# Fitting a minibinder to an arginine-rich site on a methyltransferase

An arginine on a helix, just past a proline-glycine-alanine loop, marked this site on methylated-DNA--[protein]-cysteine S-methyltransferase, a DNA repair protein from Actinomycetota. An 86-residue minibinder faced it with its third and fourth helices. All structures and binding outcomes here were computed, and none was checked by experiment.

Target sequence: MTTTLHHLSVPTPTTPLTVLLDGNTVVASGFASADALRERLSEPTALVAAPADHPVGTALRAWLAGDEGALDRVEVSQPGTDFQQQVWAALRAIPAGRTRSYGEVAAAVGRPGASRAVGSACARNRLAPFVPCHRVLPADGATGAYAWGADVKRWLLDAEASATT

Starting binder: SKKRKKLIEFLEKLKNSPDPNLRKIYEIFKKQYEKYGEEFLGKSEESDKIANEFQDKLEAEEDKFSFKQIDQADKLIDLILNVQDQ

The predicted pose of the binder on its target:
Amino acid sequence: MTTTLHHLSVPTPTTPLTVLLDGNTVVASGFASADALRERLSEPTALVAAPADHPVGTALRAWLAGDEGALDRVEVSQPGTDFQQQVWAALRAIPAGRTRSYGEVAAAVGRPGASRAVGSACARNRLAPFVPCHRVLPADGATGAYAWGADVKRWLLDAEASATT
Amino acid sequence: SKKRKKLIEFLEKLKNSPDPNLRKIYEIFKKQYEKYGEEFLGKSEESDKIANEFQDKLEAEEDKFSFKQIDQADKLIDLILNVQDQ
Repeated sequence: MTTTLHHLSVPTPTTPLTVLLDGNTVVASGFASADALRERLSEPTALVAAPADHPVGTALRAWLAGDEGALDRVEVSQPGTDFQQQVWAALRAIPAGRTRSYGEVAAAVGRPGASRAVGSACARNRLAPFVPCHRVLPADGATGAYAWGADVKRWLLDAEASATT
Repeated sequence: SKKRKKLIEFLEKLKNSPDPNLRKIYEIFKKQYEKYGEEFLGKSEESDKIANEFQDKLEAEEDKFSFKQIDQADKLIDLILNVQDQ
């Protein structure tokens, strides 16, 4: 049995952002092609272009136009352990223009000693930037790793900081 | 405890798996527990360091794992965290 998902992409100053959609729910997203995102899915998946007026496309274009809240109301879903789900929920609570350390996220989910497991949960995140793991930084102030590259993480952080000034 | 029972059941599943990568995940746990005993599963700062070391050892092998096998390693970490939380 083959799952069918819609796909759409929006241009960014870096790599275009692509989302894979099950109805109105984002089930994969990242700064890559739809084919690259599909390779991470556990089920055989057919991709079809999303309708031009798809509500998630509208939200993405509003987000690029400066509406930083536009992505917060988009429904997202990804598989993960209970701990991973708690981390991802905590990430969505970090406002645009704000950041947290891995240790601060660990404390926020009730596991102050688990910063390493928080880092792993960030690495497993399939829903950038809807689940904003780019807002988590090492405590020493470095930019840190990002699945989609340092240039994308820096762009996201800079854009978010400028919009809140 | 209920959380410990779930961990033991999952470890038996890994140990007895026909999948050699799942058995490898079990062996990494077994070696860590042989070295540190119950402190591996405790609440202390030392327990956190031991669990972080265990996770580093798992992630060093992940280049060889499929996504489904990585999901099992992640499940093991989740179960360990639940036991530590008691």

That arginine was target R116, and binder residues N52, Q55, D56 and E59 gathered around it. Binder E62 and D74 formed salt bridges with target R124. Below, residues belong to the binder unless assigned to the target. Each step mutated the working design, meaning the best one so far, and was judged against it.

## Step 1: K30L, A51L, Q69N

K30 on helix 2, A51 on helix 3 and Q69 on helix 4 had no lasting contact with the target. The K30L, A51L, Q69N variant was predicted to leave the binder far less able to bind, and was dropped.

The new residues made no lasting contact either, although Q55 now rested against target A117 and I70 against target R124. These contacts did not explain the loss.

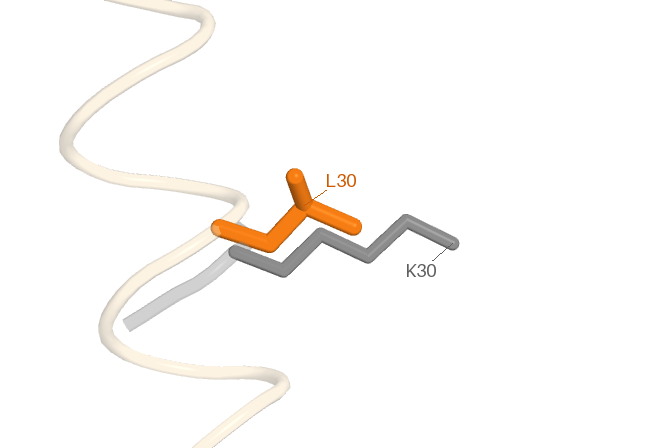
K30L, with the old side chain gray and the new one orange; target residues, blue in close-ups, were too distant to draw. Only one of the repeated predictions is pictured each time, with dashes for its possible hydrogen bonds; the discussion ignores those that don't recur across predictions.

## Step 2: Q55V, D78Q, D85A

Q55 on helix 3 lay against target R116 and hydrogen-bonded to target S120. On helix 4, D78 touched target T81, hydrogen-bonded to the backbone of target F83 and sat near target D82, while D85 grazed target R111. With Q55V, D78Q and D85A applied, predicted binding was enhanced, and this became the working design.

Q78 hydrogen-bonded to the target at T81 and the D82 and F83 backbone. V55 kept only the packing against target R116, and A85 still grazed target R111. Elsewhere, N52 gained hydrogen bonds to the target backbone at G113 and R116, I70 met target R124, and L81 stopped packing against target R111.

A neutral amide at position 78 probably relieved repulsion from target D82 while supplying a hydrogen-bond donor, though no mutation was tested alone.

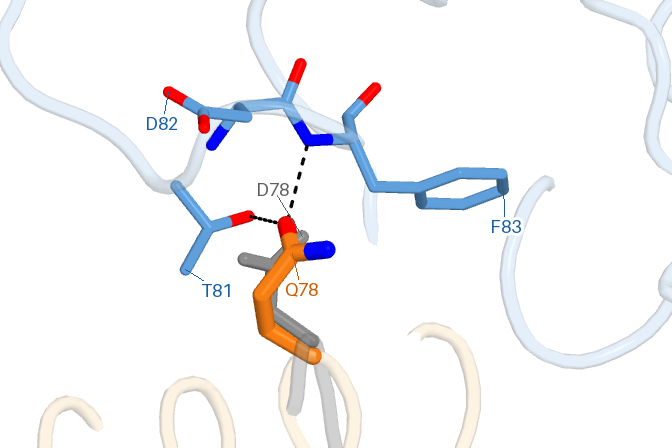
D78Q beside target T81, D82 and F83.

## Step 3: N52Q, D56W

On helix 3, N52 held the target backbone at G113 and R116, and D56 formed a salt bridge with target R116. Variant N52Q, D56W gave a large predicted affinity loss.

The binder could not be placed reliably. Glutamine's extra carbon may have pushed its amide past the backbone, and tryptophan offered no charge to pair with arginine.

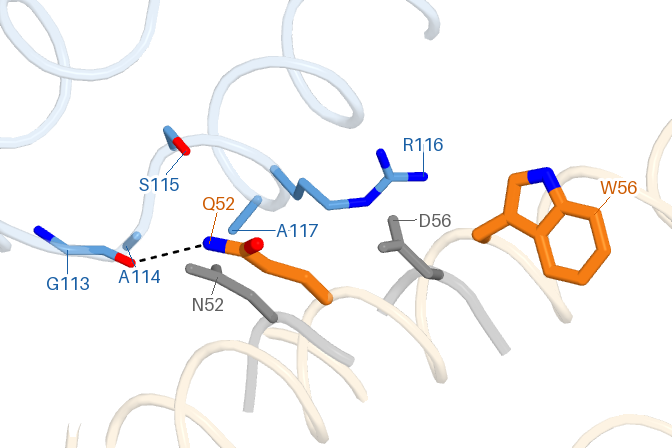
N52Q and D56W beside target residues G113 through A117.

## Step 4: D48E, E62Y, I77M

On helix 3, D48 rested on target G113 and E62 paired with target R124; I77 on helix 4 brushed target A117. Following D48E, E62Y and I77M, the binder was expected to bind far less tightly than the working design.

No dependable pose emerged. Losing the salt bridge was one plausible cause, inseparable here from the other changes.

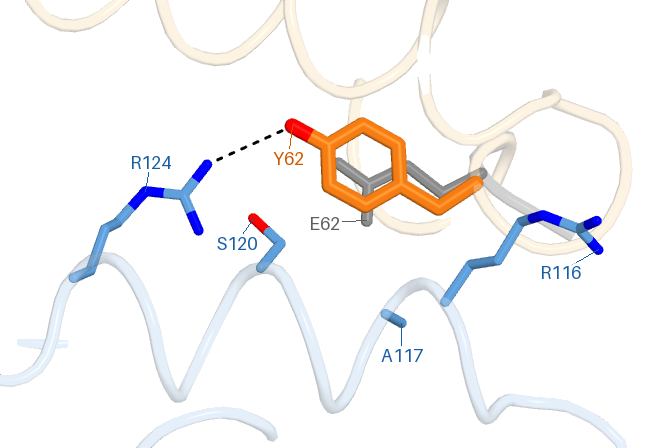
E62Y with target R116, S120 and R124, the old binder superposed on the new pose.

## Step 5: E59N, F67M

E59 on helix 3 by now only skimmed target R116 and S120, while F67 on helix 4 leaned on target R40. E59N with F67M yielded a binder modelled to grip about as firmly as the working design, which stayed unchanged.

N59 lightly touched target S120 and R124, and M67 still lay against target R40. Methionine's flexible, nonpolar chain apparently could stand in for the aromatic ring.

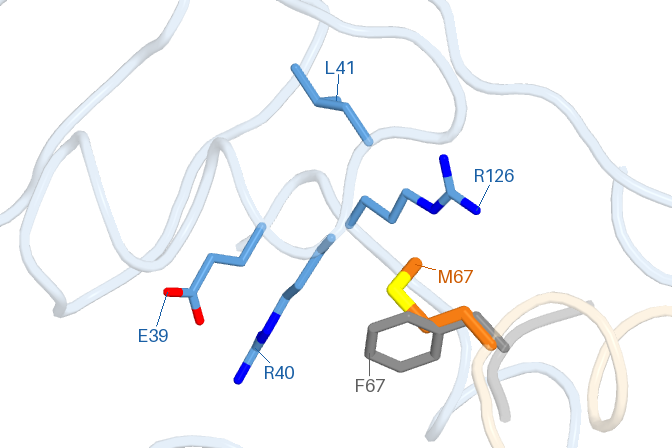
F67M near target E39, R40, L41 and R126.

## Step 6: V55R, E62W, K75S

V55 sat against target R116, E62 paired with target R124, and K75 on helix 4 grazed target T81. Grafting V55R, E62W and K75S onto the working design greatly loosened its predicted grip.

The new contacts were uncertain. R55 may have been repelled by target R116, while tryptophan could not keep the salt bridge.

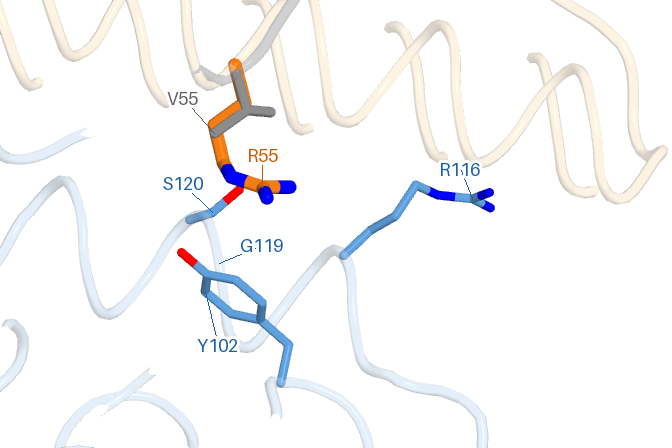
V55R with target Y102, R116, G119 and S120, the old binder overlaid on the new pose.

## Step 7: N52D, E59Q, E62K

Along helix 3, N52 bonded to the target backbone, E59 skimmed target R116 and S120, and E62 paired with target R124. The N52D, E59Q, E62K variant was predicted to be far less able to bind.

No trustworthy arrangement was found. The charge reversal at position 62 was a likely contributor, since it put lysine opposite an arginine.

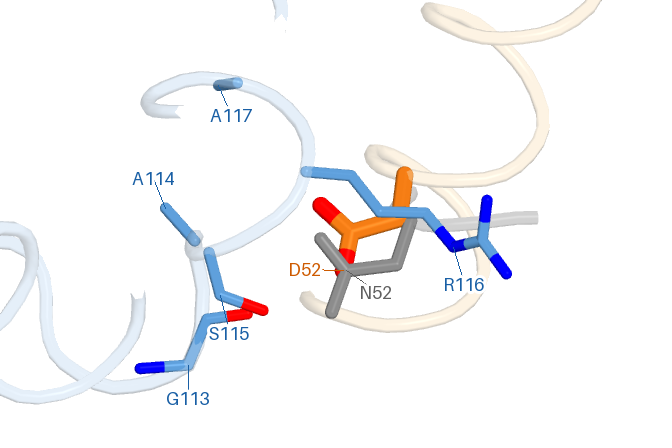
N52D alongside target residues G113 through A117.

## Step 8: N52L, D56Y, Q78E

N52 and D56 both engaged target R116, and Q78 bonded to the target at T81, D82 and F83. With N52L, D56Y and Q78E applied, computed binding was sharply reduced.

The binder's position was unresolved. Leucine's side chain cannot hydrogen-bond, tyrosine lacks aspartate's charge, and glutamate returned an acid near target D82, so both helices may have suffered.

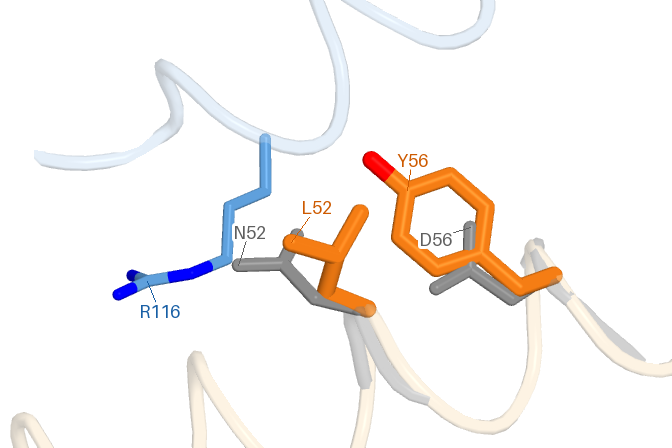
N52L and D56Y with target R116, the old binder superposed on the new pose.

## Step 9: E62R, I70V, D74L

E62, I70 and D74 surrounded target R124, and D74 also hydrogen-bonded to target Q84. Variant E62R, I70V, D74L brought a steep loss of predicted affinity.

The complex was too uncertain to read. Target R124 presumably lost its acidic partners and faced a positive charge instead.

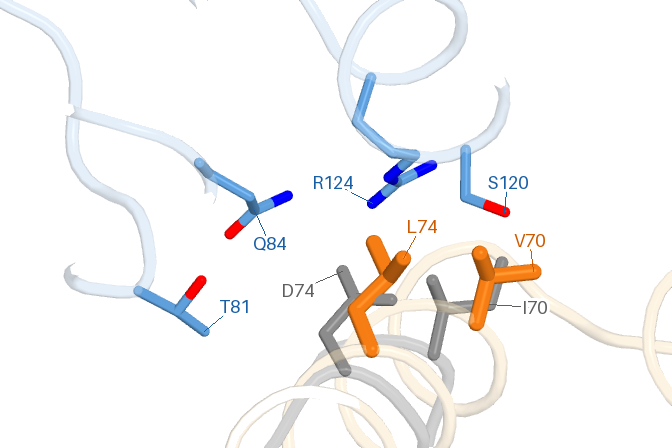
D74L and I70V near target T81, Q84, S120 and R124.

## Step 10: N52D, D56N

N52 offered its amide to the target backbone at G113 and R116, and D56 offered its charge to target R116. Following N52D and D56N, the binder was expected to bind less tightly than the working design.

D52 packed against target A114 and R116 and hydrogen-bonded to the target backbone from S115 to A117. N56 kept a hydrogen bond to target R116, without the salt bridge. D48 gained a salt bridge to target R111 and K49 reached target G113, but V55 lost its packing against target R116. The new contacts seemingly did not make up for those surrendered.

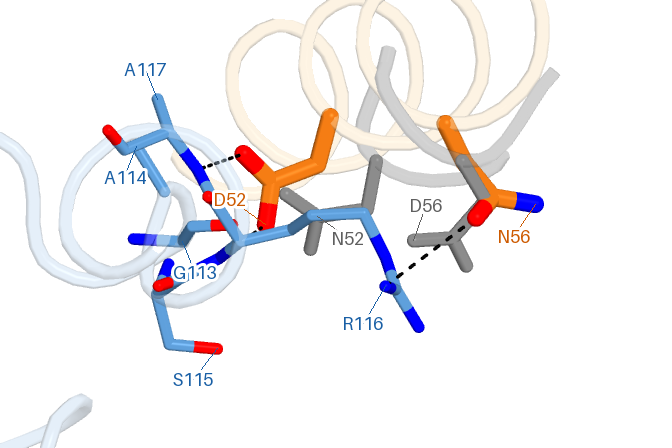
N52D and D56N facing target residues G113 through A117.

## Step 11: E59R, D74K

E59 lay at the edge of target R116 and S120, and D74 linked helix 4 to target Q84 and R124. E59R with D74K yielded a binder predicted to grip far less firmly.

It found no reliable placement. Both mutations turned acids into bases near target arginines, making repulsion a reasonable explanation.

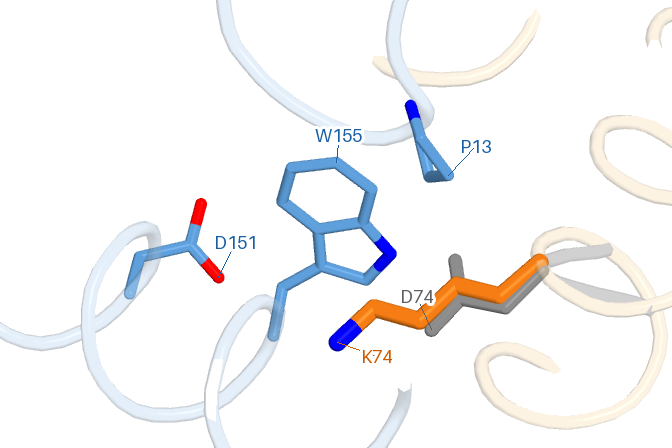
D74K with target P13, D151 and W155, the old binder overlaid on the new pose.

## Step 12: D48Y, N52S, Q78M

D48 touched target G113, N52 bonded to the target backbone at G113 and R116, and Q78 did so at D82 and F83. Grafting D48Y, N52S and Q78M onto the working design severely weakened its modelled grip.

No contacts could be assigned with confidence. Serine was perhaps too short to replace asparagine, and methionine lacked glutamine's amide.

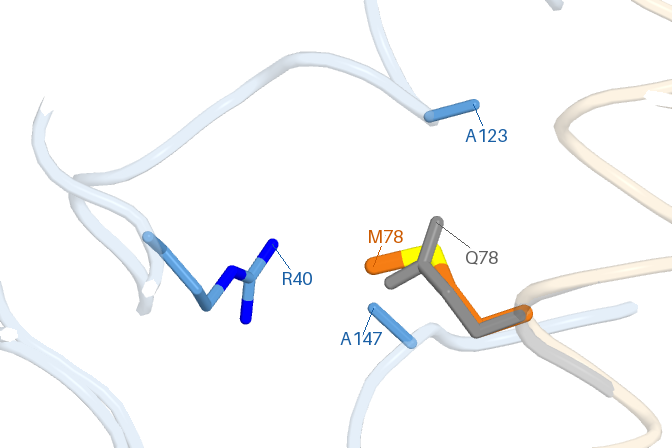
Q78M with target R40, A123 and A147, the old binder superposed on the new pose.

## Step 13: K49E, E59Q

On helix 3, K49 had no persistent target contact, and E59 only brushed target R116 and S120. The K49E, E59Q variant was predicted to be better able to bind, and became the working design.

E49 also made no persistent contact, and Q59 grazed target G119 and S120, so contacts did not account for the gain. Replacing lysine with glutamate may have suited the nearby target arginines at a distance, but neither mutation was isolated.

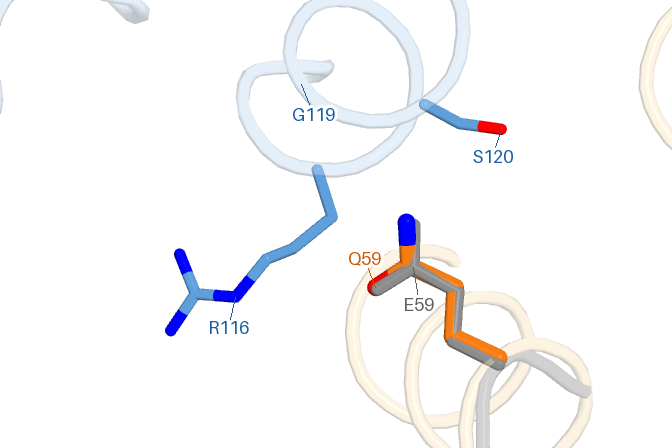
E59Q near target R116, G119 and S120.

## Step 14: N52Q, V55Q

N52 still held the target backbone at G113 and R116, and V55 lay against target R116. With N52Q and V55Q applied, predicted binding was greatly reduced.

The pose was unreliable. Q55 had fitted the starting interface, whereas N52Q also featured in step 3, so suspicion fell more on lengthening residue 52.

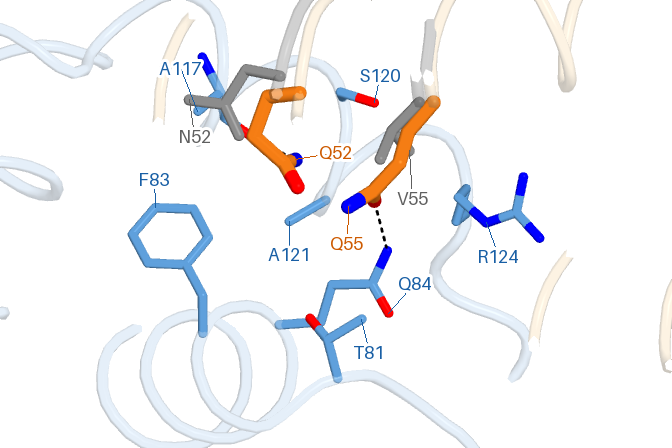
N52Q and V55Q with target F83, Q84, S120 and R124, the old binder overlaid on the new pose.

## Step 15: D48Y, N52Y

D48 and N52 both met the target loop at G113, and N52 also held target R116. Variant D48Y, N52Y gave a large predicted affinity loss.

No convincing complex formed in the model. The aromatic rings were probably too bulky for such a close approach to the backbone.

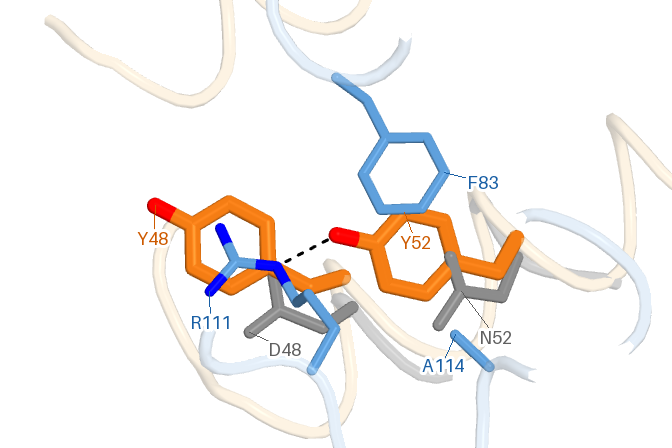
N52Y and D48Y with target F83, R111 and A114.

## The resulting design and its site

The best design came from step 13. It carried K49E, Q55V, E59Q, D78Q and D85A, had a confidently modelled interface, and was predicted to bind far better than the start.

Final binder: SKKRKKLIEFLEKLKNSPDPNLRKIYEIFKKQYEKYGEEFLGKSEESDEIANEFVDKLQAEEDKFSFKQIDQADKLIQLILNVQAQ

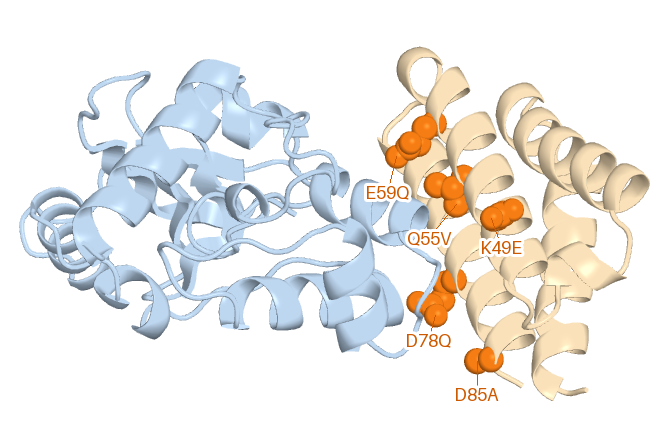
The whole final complex, with the target pale blue, the binder pale orange and side chains that differ from the start as orange spheres.

The predictions favored pairing target R116 and R124 with both acidic and nonpolar side chains: binder D56 and V55 for the former, and binder E62, D74 and I70 for the latter. They also favored neutral amides against the target backbone, with N52 at target G113 and R116, and Q78 at target D82 and F83. Nonpolar L81 covered target F83, D48 rested on target G113, and either phenylalanine or methionine at position 67 appeared to suit target R40.

The predictions disfavored variants that put positive charges opposite the target arginines, removed the acids at 56, 62 or 74, or enlarged residue 48. Every variant that replaced N52 also fared worse, though always alongside other mutations. On this computed evidence, the site preferred a binder with asparagine at 52, a neutral amide at 78, and acids backed by compact nonpolar groups around target R116 and R124.